# Antibody replacements at the surface of a bacterial acyl carrier protein

The target was a bacterial acyl carrier protein, a member of the family that carries growing acyl chains between enzymes. The site combined a helical face near its N-terminus with a neighbouring loop rich in acidic residues. The binder was an antibody Fv, made of heavy and light variable domains.

Target sequence: MDETQVLAKFRDVFADVMDIDDPEIGMESTAKDFEEWDSLSNIRLVVAVERAFGTRFSNADIEGFSCVGDLVRALVARAG

Starting design: VH: EVQLLESGGGLVQPGGSLRLSCAASGFTISKYSMSWVRQAPGKGLEWVSAISAKGGSTYYADSVKGRFTISRDNSKNTLYLQMNSLRAEDTAVYYCAKANYYFSYWGQGTLVTVSS VL: DIQMTQSPSSLSASVGDRVTITCRASQSISSALNWYQQKPGKAPKLLIYAANLLQSGVPSRFSGSGSGTDFTLTISSLQPEDFATYYCQQSYNTGLYTFGQGTKVEIK

This is the structural model for those sequences.
Amino acid sequence: MDETQVLAKFRDVFADVMDIDDPEIGMESTAKDFEEWDSLSNIRLVVAVERAFGTRFSNADIEGFSCVGDLVRALVARAG
Amino acid sequence: EVQLLESGGGLVQPGGSLRLSCAASGFTISKYSMSWVRQAPGKGLEWVSAISAKGGSTYYADSVKGRFTISRDNSKNTLYLQMNSLRAEDTAVYYCAKANYYFSYWGQGTLVTVSS
Amino acid sequence: DIQMTQSPSSLSASVGDRVTITCRASQSISSALNWYQQKPGKAPKLLIYAANLLQSGVPSRFSGSGSGTDFTLTISSLQPEDFATYYCQQSYNTGLYTFGQGTKVEIK
Repeated sequence: MDETQVLAKFRDVFADVMDIDDPEIGMESTAKDFEEWDSLSNIRLVVAVERAFGTRFSNADIEGFSCVGDLVRALVARAG
Repeated sequence: EVQLLESGGGLVQPGGSLRLSCAASGFTISKYSMSWVRQAPGKGLEWVSAISAKGGSTYYADSVKGRFTISRDNSKNTLYLQMNSLRAEDTAVYYCAKANYYFSYWGQGTLVTVSS
Repeated sequence: DIQMTQSPSSLSASVGDRVTITCRASQSISSALNWYQQKPGKAPKLLIYAANLLQSGVPSRFSGSGSGTDFTLTISSLQPEDFATYYCQQSYNTGLYTFGQGTKVEIK
């Protein structure tokens, strides 16, 4: 999967978790861009992303993500 | 349930003006990019204009730039297209559509006919 | 502007046929390509997004492929309800979308 496809799949997961349709999410998006994205929903989001992509993130991985692009690049690297 | 309902179409002479409205329900239009897409009789789809979710950045196809103005009223959850200096080639069904990355919801369309 | 060119402009096919429609972008759009179905008198319906991701409720006989500039929509076994016009659309430049000119699929 390339970055465009990973980002599209991530948007689907995000939409389902946050109960939003077709959210405006780009590589530079952060939690500040969405009122629905808080510390509780972030936990749900990470779990849902792990399930959707068949992967696991460490606490260090999660703490290192400063934007959606960091997460997408990590997913692209793991899909290899 | 997401619904988009266009209105304001009709018959107008060349050089005239019309304002199209699109009433949205089931979602908050300010959270999404909204577009107008038109289809001339027997022809394909042509994207016309878009307004972004944040800040209201506006975009126009070259064929309408300078003549059409897209806007929205968030308090009424309504999208608008102000069409000035209309030409015969603007004759089409005009669809309102919700999209950031694909057009998932479309209205039924409103017909604009530009004819003498 | 990113120009989208579909081929063919029309085709005739029978129920059960495998149908292939192509779309070419004037520049690389990565995988930011969507496919729509439109029946007469109706608004378009999204089938495929991000080149090959199937929209919810769309039958699995529809599939998409490609990246960069060349894209394909395939219907593996054409059904009576699939006679329609199909459009590709790029979303690489959000806010400056463009559609292909359409491909009409007719009964042979």

All structures and binding outcomes described here were computed, and none was measured. Antibody residues carry the prefix H: (heavy) or L: (light) and are numbered sequentially along each chain; target residues have no prefix.

In the starting model, the light chain met the N-terminal region at D2, T4, Q5, A8, K9 and D12. The heavy chain met R11 and the loop around D21, D22 and E24, with further salt bridges to D33, E35 and E36. Each variant was built from the current lead, the best design so far, and compared with it.

## Variant 1: L:Y49→H

The framework tyrosine L:Y49, which packed against D12 and hydrogen-bonded to it, was replaced by histidine. Predicted binding was greatly improved, and the variant became the current lead.

The smaller ring kept both interactions with D12. Elsewhere, H:Y101 gained hydrogen bonds to R11 and D22 and packed against D22, while L:S31 lost its packing on T4. The benefit may have come from a better-seated CDR-H3, since the contacts at position 49 did not explain it.

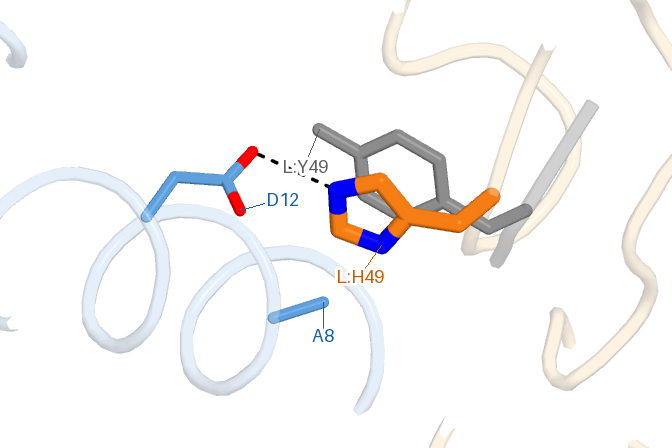
L:Y49→H is shown near A8 and D12, with the old side chain in gray, the new one in orange and target residues in blue. These views use one predicted model apiece and draw its polar contacts as dashes; the text counts only contacts that most of the models share.

## Variant 2: H:Y102→K

In CDR-H3, H:Y102 lay against D22. Replacing it with lysine reduced predicted binding, so the tyrosine stayed.

The lysine formed a salt bridge with D12, and H:K98 and H:Y105 gained hydrogen bonds to D21. However, H:Y101 lost the contacts with R11 and D22 that it had just acquired. In this setting, the new charge pair apparently did not make up for disturbing the neighbouring residue.

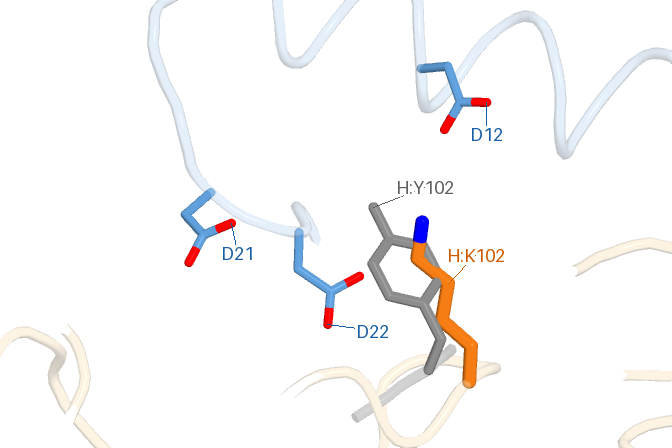
H:Y102→K is shown with D12, D21 and D22.

## Variant 3: L:L53→W

Tryptophan was substituted for L:L53, a CDR-L2 residue resting on A8 and K9 of the target helix. Predicted binding was reduced, and the replacement was dropped.

The indole packed on K9 and D12 but no longer on A8, and both L:A50 and L:N52 lost their hydrogen bonds to Q5. The bulky double ring probably shifted CDR-L2 from its seat, a cost that new heavy-chain contacts with D22 and E36 did not offset.

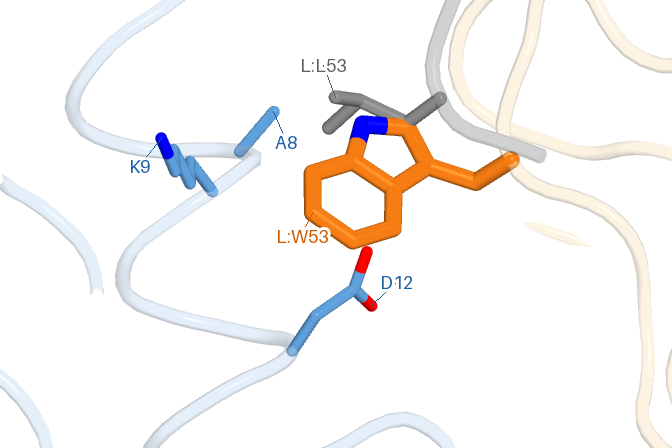
L:L53→W is shown beside A8, K9 and D12.

## Variant 4: H:A99→K

H:A99, near the start of CDR-H3, only grazed D22. With lysine in its place, predicted binding was greatly reduced, and the current lead was kept.

No reliable pose emerged, so the new contacts could not be described. Although an acidic residue lay nearby, there may have been no room for a long, charged side chain at the base of the loop.

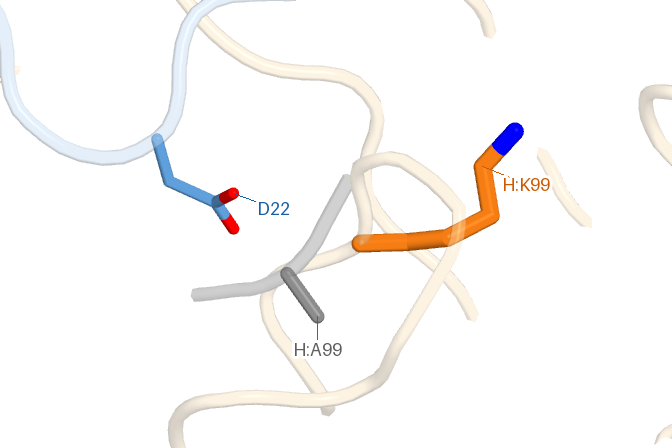
H:A99→K is shown with D22.

## Variant 5: H:A53→N

The CDR-H2 residue H:A53, in marginal contact with E24, was changed to asparagine. This reduced predicted binding and was not carried forward.

The asparagine hydrogen-bonded to E24, and H:K31 gained a salt bridge with E36, so the contacts did not account for the decline. One possibility was that the bond did not repay the cost of stripping water from the amide and carboxylate.

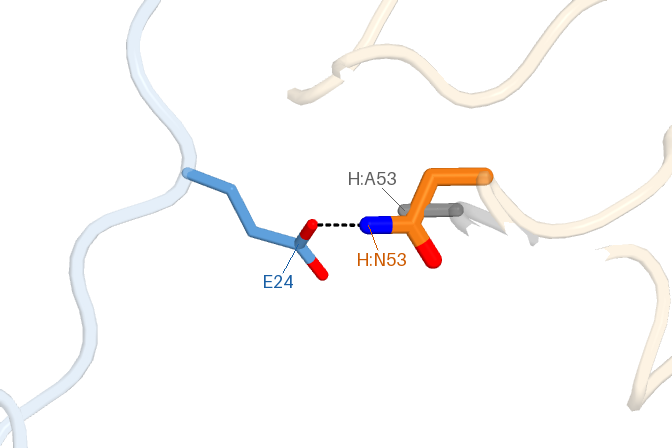
H:A53→N is shown next to E24.

## Variant 6: H:N100→H and H:Y102→N

Two CDR-H3 residues were replaced together: H:N100, which hydrogen-bonded with D22 and packed on E24, became histidine, and H:Y102, which packed on D22, became asparagine. Predicted binding was greatly reduced, and neither replacement was retained.

The complex could not be modelled with confidence. Changing both neighbours of H:Y101 may have upset the loop's fit to the acidic segment, but the effects of the two replacements could not be separated.

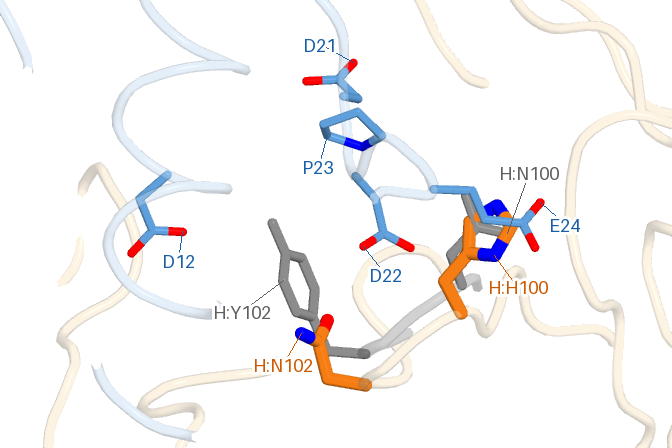
H:N100→H and H:Y102→N are shown with D12, D21, D22, P23 and E24.

## Variant 7: L:L53→Y

L:L53, still packed on A8 and K9, was replaced by tyrosine. The result was greatly reduced predicted binding, and leucine remained.

Locally the fit looked reasonable: the tyrosine packed on Q5, A8 and K9 and hydrogen-bonded to the backbone of Q5. Across the interface, however, H:Y101 lost its packing on D22 and H:Y105 its packing on D21. Accommodating the tyrosine may have pulled the heavy chain away from the acidic loop.

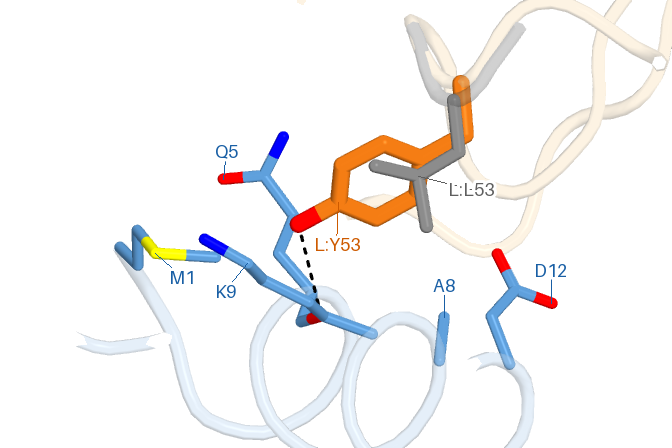
L:L53→Y is shown with M1, Q5, A8, K9 and D12.

## Variant 8: L:L53→F

Phenylalanine was then placed at L:L53, where leucine contacted A8 and K9. Predicted binding was improved, and this variant became the current lead.

The ring kept those contacts and extended onto Q5, although H:Y101 lost its hydrogen bond to R11. A flat, nonpolar ring plausibly suited the surface formed by the methyl group of A8 and the aliphatic parts of Q5 and K9. Since tyrosine covered the same residues, its hydroxyl was the likely liability in variant 7.

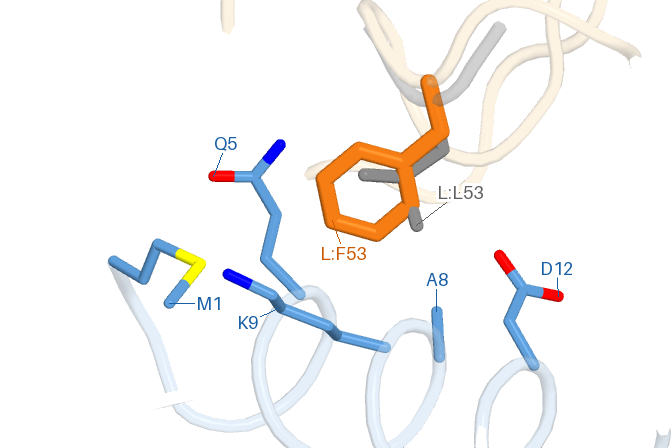
L:L53→F is shown against the helix at Q5, A8, K9 and D12.

## Variant 9: H:S104→K

H:S104 in CDR-H3 made a hydrogen bond to D21. Its replacement by lysine improved predicted binding and was carried into the current lead.

The lysine formed a salt bridge with D21 and packed along D22, and the pose shifted. H:Y32 now packed on P23 and E24, and the backbone of H:S33 bonded to E24, whereas H:K98 lost its salt bridge with D21 and H:N100 its hydrogen bonds with D22. A long, positive side chain seemed well matched to the paired aspartates, though the wider rearrangement may also have contributed.

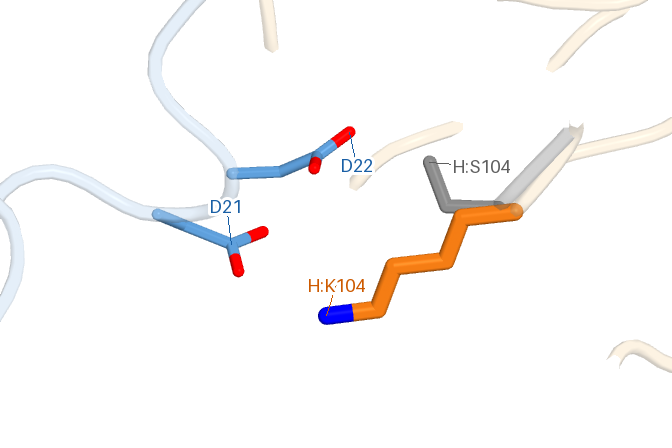
H:S104→K is shown with D21 and D22, with the old binder laid onto the new pose.

## Variant 10: L:N52→L

L:N52, hydrogen-bonded to Q5, was exchanged for leucine, which is similar in size but nonpolar. Predicted binding was greatly reduced, so the asparagine was kept.

Leucine made only faint contact with Q5, and the backbone bond from L:A50 to Q5 also disappeared. New hydrogen bonds from L:S30 to D2, L:S31 to Q5 and H:N100 to P23 did not compensate. The pairing of two amides probably helped hold CDR-L2 against the helix.

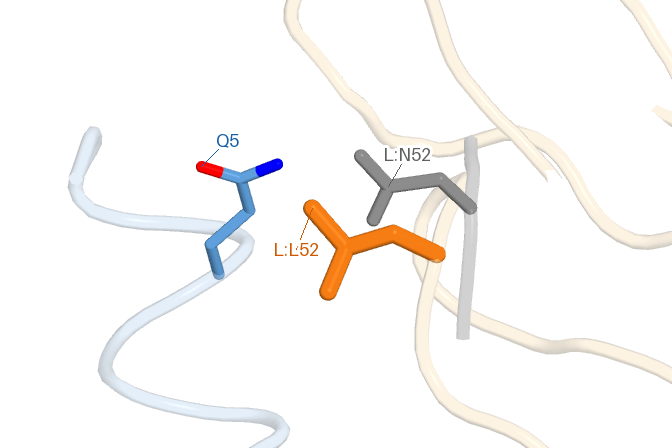
L:N52→L is shown beside Q5.

## Variant 11: H:Y102→Q and H:K104→R

In the current lead, H:Y102 hydrogen-bonded to D22, while H:K104 paired with D21 and packed on D22. They were replaced by glutamine and arginine, respectively. Together these reduced predicted binding, and both were set aside.

Arginine reproduced the contacts of lysine, but glutamine scarcely reached D22, and H:Y101 lost its packing on I25. H:A53 and H:N100 gained contacts with E24 and P23, respectively. The decline could not be assigned to either replacement alone.

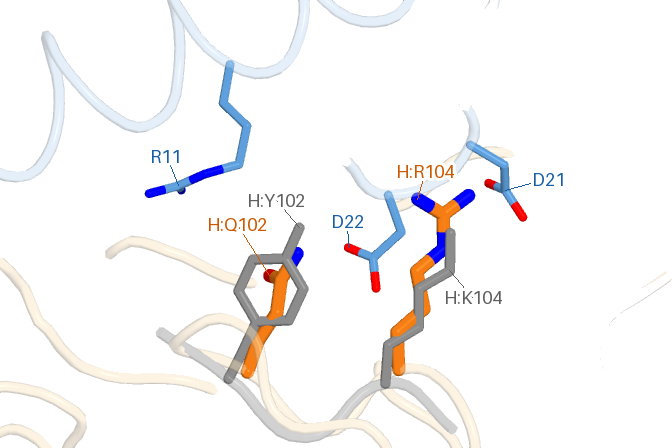
H:Y102→Q and H:K104→R are shown with R11, D21 and D22.

## Variant 12: L:F53→S

Serine was substituted for L:F53, whose ring covered Q5, A8 and K9. This greatly reduced predicted binding, and the current lead stood.

The serine had no persistent contact with the target. Hydrogen bonds from L:A50 and L:N52 to Q5 were lost, as was the backbone bond from L:S31 to D2, with some gains at D2, P23 and E24. The ring had apparently both covered the helix and steadied the polar contacts around it.

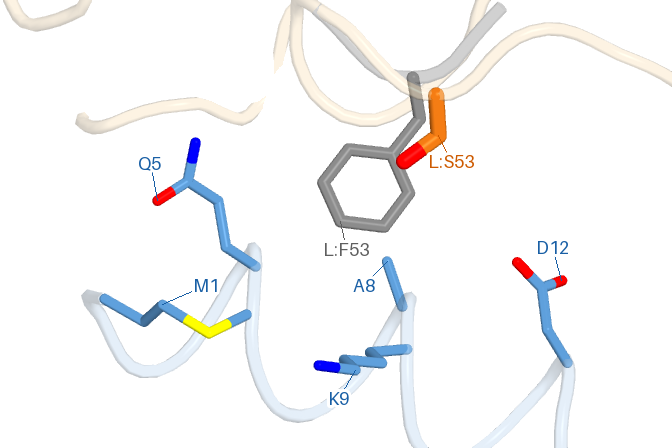
L:F53→S is shown with Q5, A8, K9 and D12.

## Variant 13: L:F53→Y

A hydroxyl was added to the same ring, packed on Q5, A8 and K9, by changing L:F53 to tyrosine. Predicted binding was reduced, and phenylalanine was retained.

The tyrosine hydrogen-bonded to D12 and packed on A8, K9 and D12, leaving Q5. L:A50 lost its backbone bond to Q5, while L:S30 gained a bond to D2. As in variant 7, the tyrosine found a polar partner, seemingly at the expense of the surrounding fit.

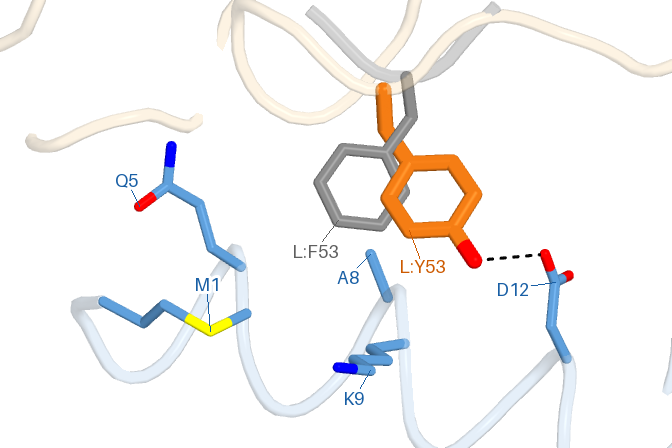
L:F53→Y is shown near Q5, A8, K9 and D12.

## Variant 14: L:A50→G

L:A50 bonded to Q5 through its backbone. When glycine replaced it, predicted binding was greatly reduced, and the alanine stayed.

The backbone bond survived, and L:H49 gained contacts with A8 and D12. However, L:S31 lost its backbone bond to D2, H:Y101 its packing on G26, and H:Y102 its bond to D22. Removing the methyl group may have loosened CDR-L2 or its packing within the antibody, though the contacts did not establish this.

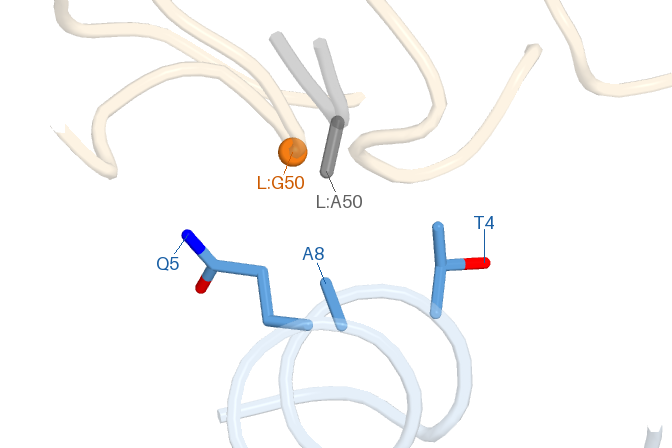
L:A50→G is shown with T4, Q5 and A8.

## Variant 15: H:Y102→K and L:H49→Y

H:Y102, hydrogen-bonded to D22, was replaced by lysine, and L:H49, which by now only brushed A8, was returned to tyrosine. Predicted binding was improved, and the pair entered the current lead.

L:Y49 packed on D12 and hydrogen-bonded to it, whereas H:K102 made only slight contact with D22. H:A53 gained packing on E24, while H:Y101 lost its packing on I25 and G26, and H:Y105 on D22. Renewed contact with D12 may have helped, but neither replacement was tested alone in this background. Set beside variants 1 and 2, the result suggested that the preferred residue at each position depended on the rest of the interface.

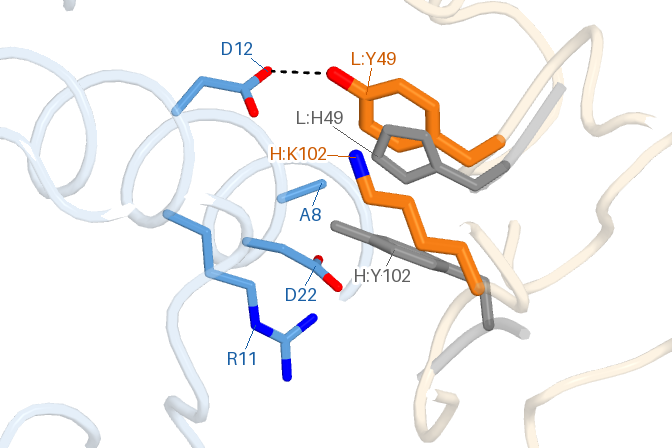
H:Y102→K and L:H49→Y are shown with A8, R11, D12 and D22.

## Variant 16: H:N100→F

H:N100, now hydrogen-bonded to E24, was changed to phenylalanine. Predicted binding was essentially unchanged, and the current lead was kept.

The ring packed against E24 in place of the hydrogen bond. The two kinds of contact appeared to be of similar value here.

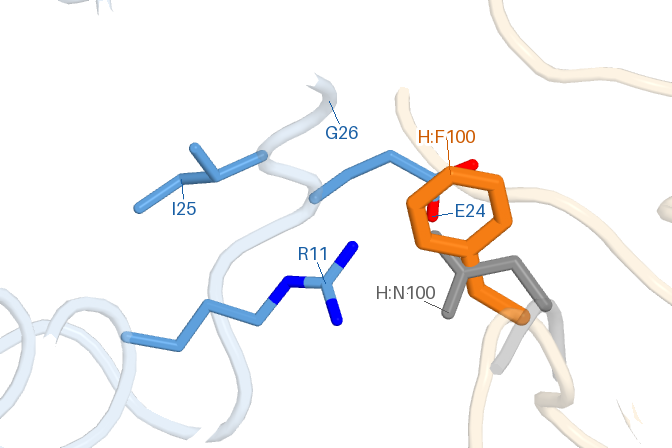
H:N100→F is shown with R11, E24, I25 and G26.

## The final design and what the target favors

Variant 15 was the best design overall, with a confidently modelled interface and greatly improved predicted binding relative to the start. It carried L:L53→F, H:S104→K and H:Y102→K, with L:Y49 restored.

Final design: VH: EVQLLESGGGLVQPGGSLRLSCAASGFTISKYSMSWVRQAPGKGLEWVSAISAKGGSTYYADSVKGRFTISRDNSKNTLYLQMNSLRAEDTAVYYCAKANYKFKYWGQGTLVTVSS VL: DIQMTQSPSSLSASVGDRVTITCRASQSISSALNWYQQKPGKAPKLLIYAANFLQSGVPSRFSGSGSGTDFTLTISSLQPEDFATYYCQQSYNTGLYTFGQGTKVEIK

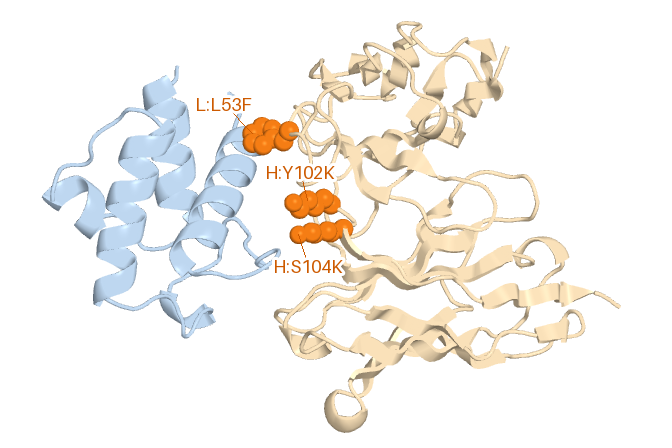
The whole final complex is shown with the target in pale blue, the binder in pale orange and the side chains that differ from the start as orange spheres.

On the helix, the predictions favored a nonpolar ring at L:53 over Q5, A8 and K9, with phenylalanine preferred to leucine. Beside it they favored an amide at L:52 to bond with Q5, and alanine over glycine at L:50. At L:49, the better ring for reaching D12, histidine or tyrosine, depended on context. L:S30 and L:S31 completed this side through hydrogen bonds to D2.

At the acidic loop, the predictions favored a long, positive side chain at H:104 to pair with D21. In the final model it was supported by H:K98 at D22, H:Y105 at D21, H:Y32 and H:S33 at E24, H:Y101 at R11 and H:K54 at D33. H:100 accepted asparagine or phenylalanine against E24, while lysine at H:102 was favored only in combination with other changes.

The predictions disfavored tryptophan, tyrosine or serine at L:53, leucine at L:52, and enlargement of H:A99 to lysine or H:A53 to asparagine. Despite the target's acidity, an added positive charge or hydrogen bond was not enough by itself, and its value appeared to depend on how well the rest of the interface fitted around it.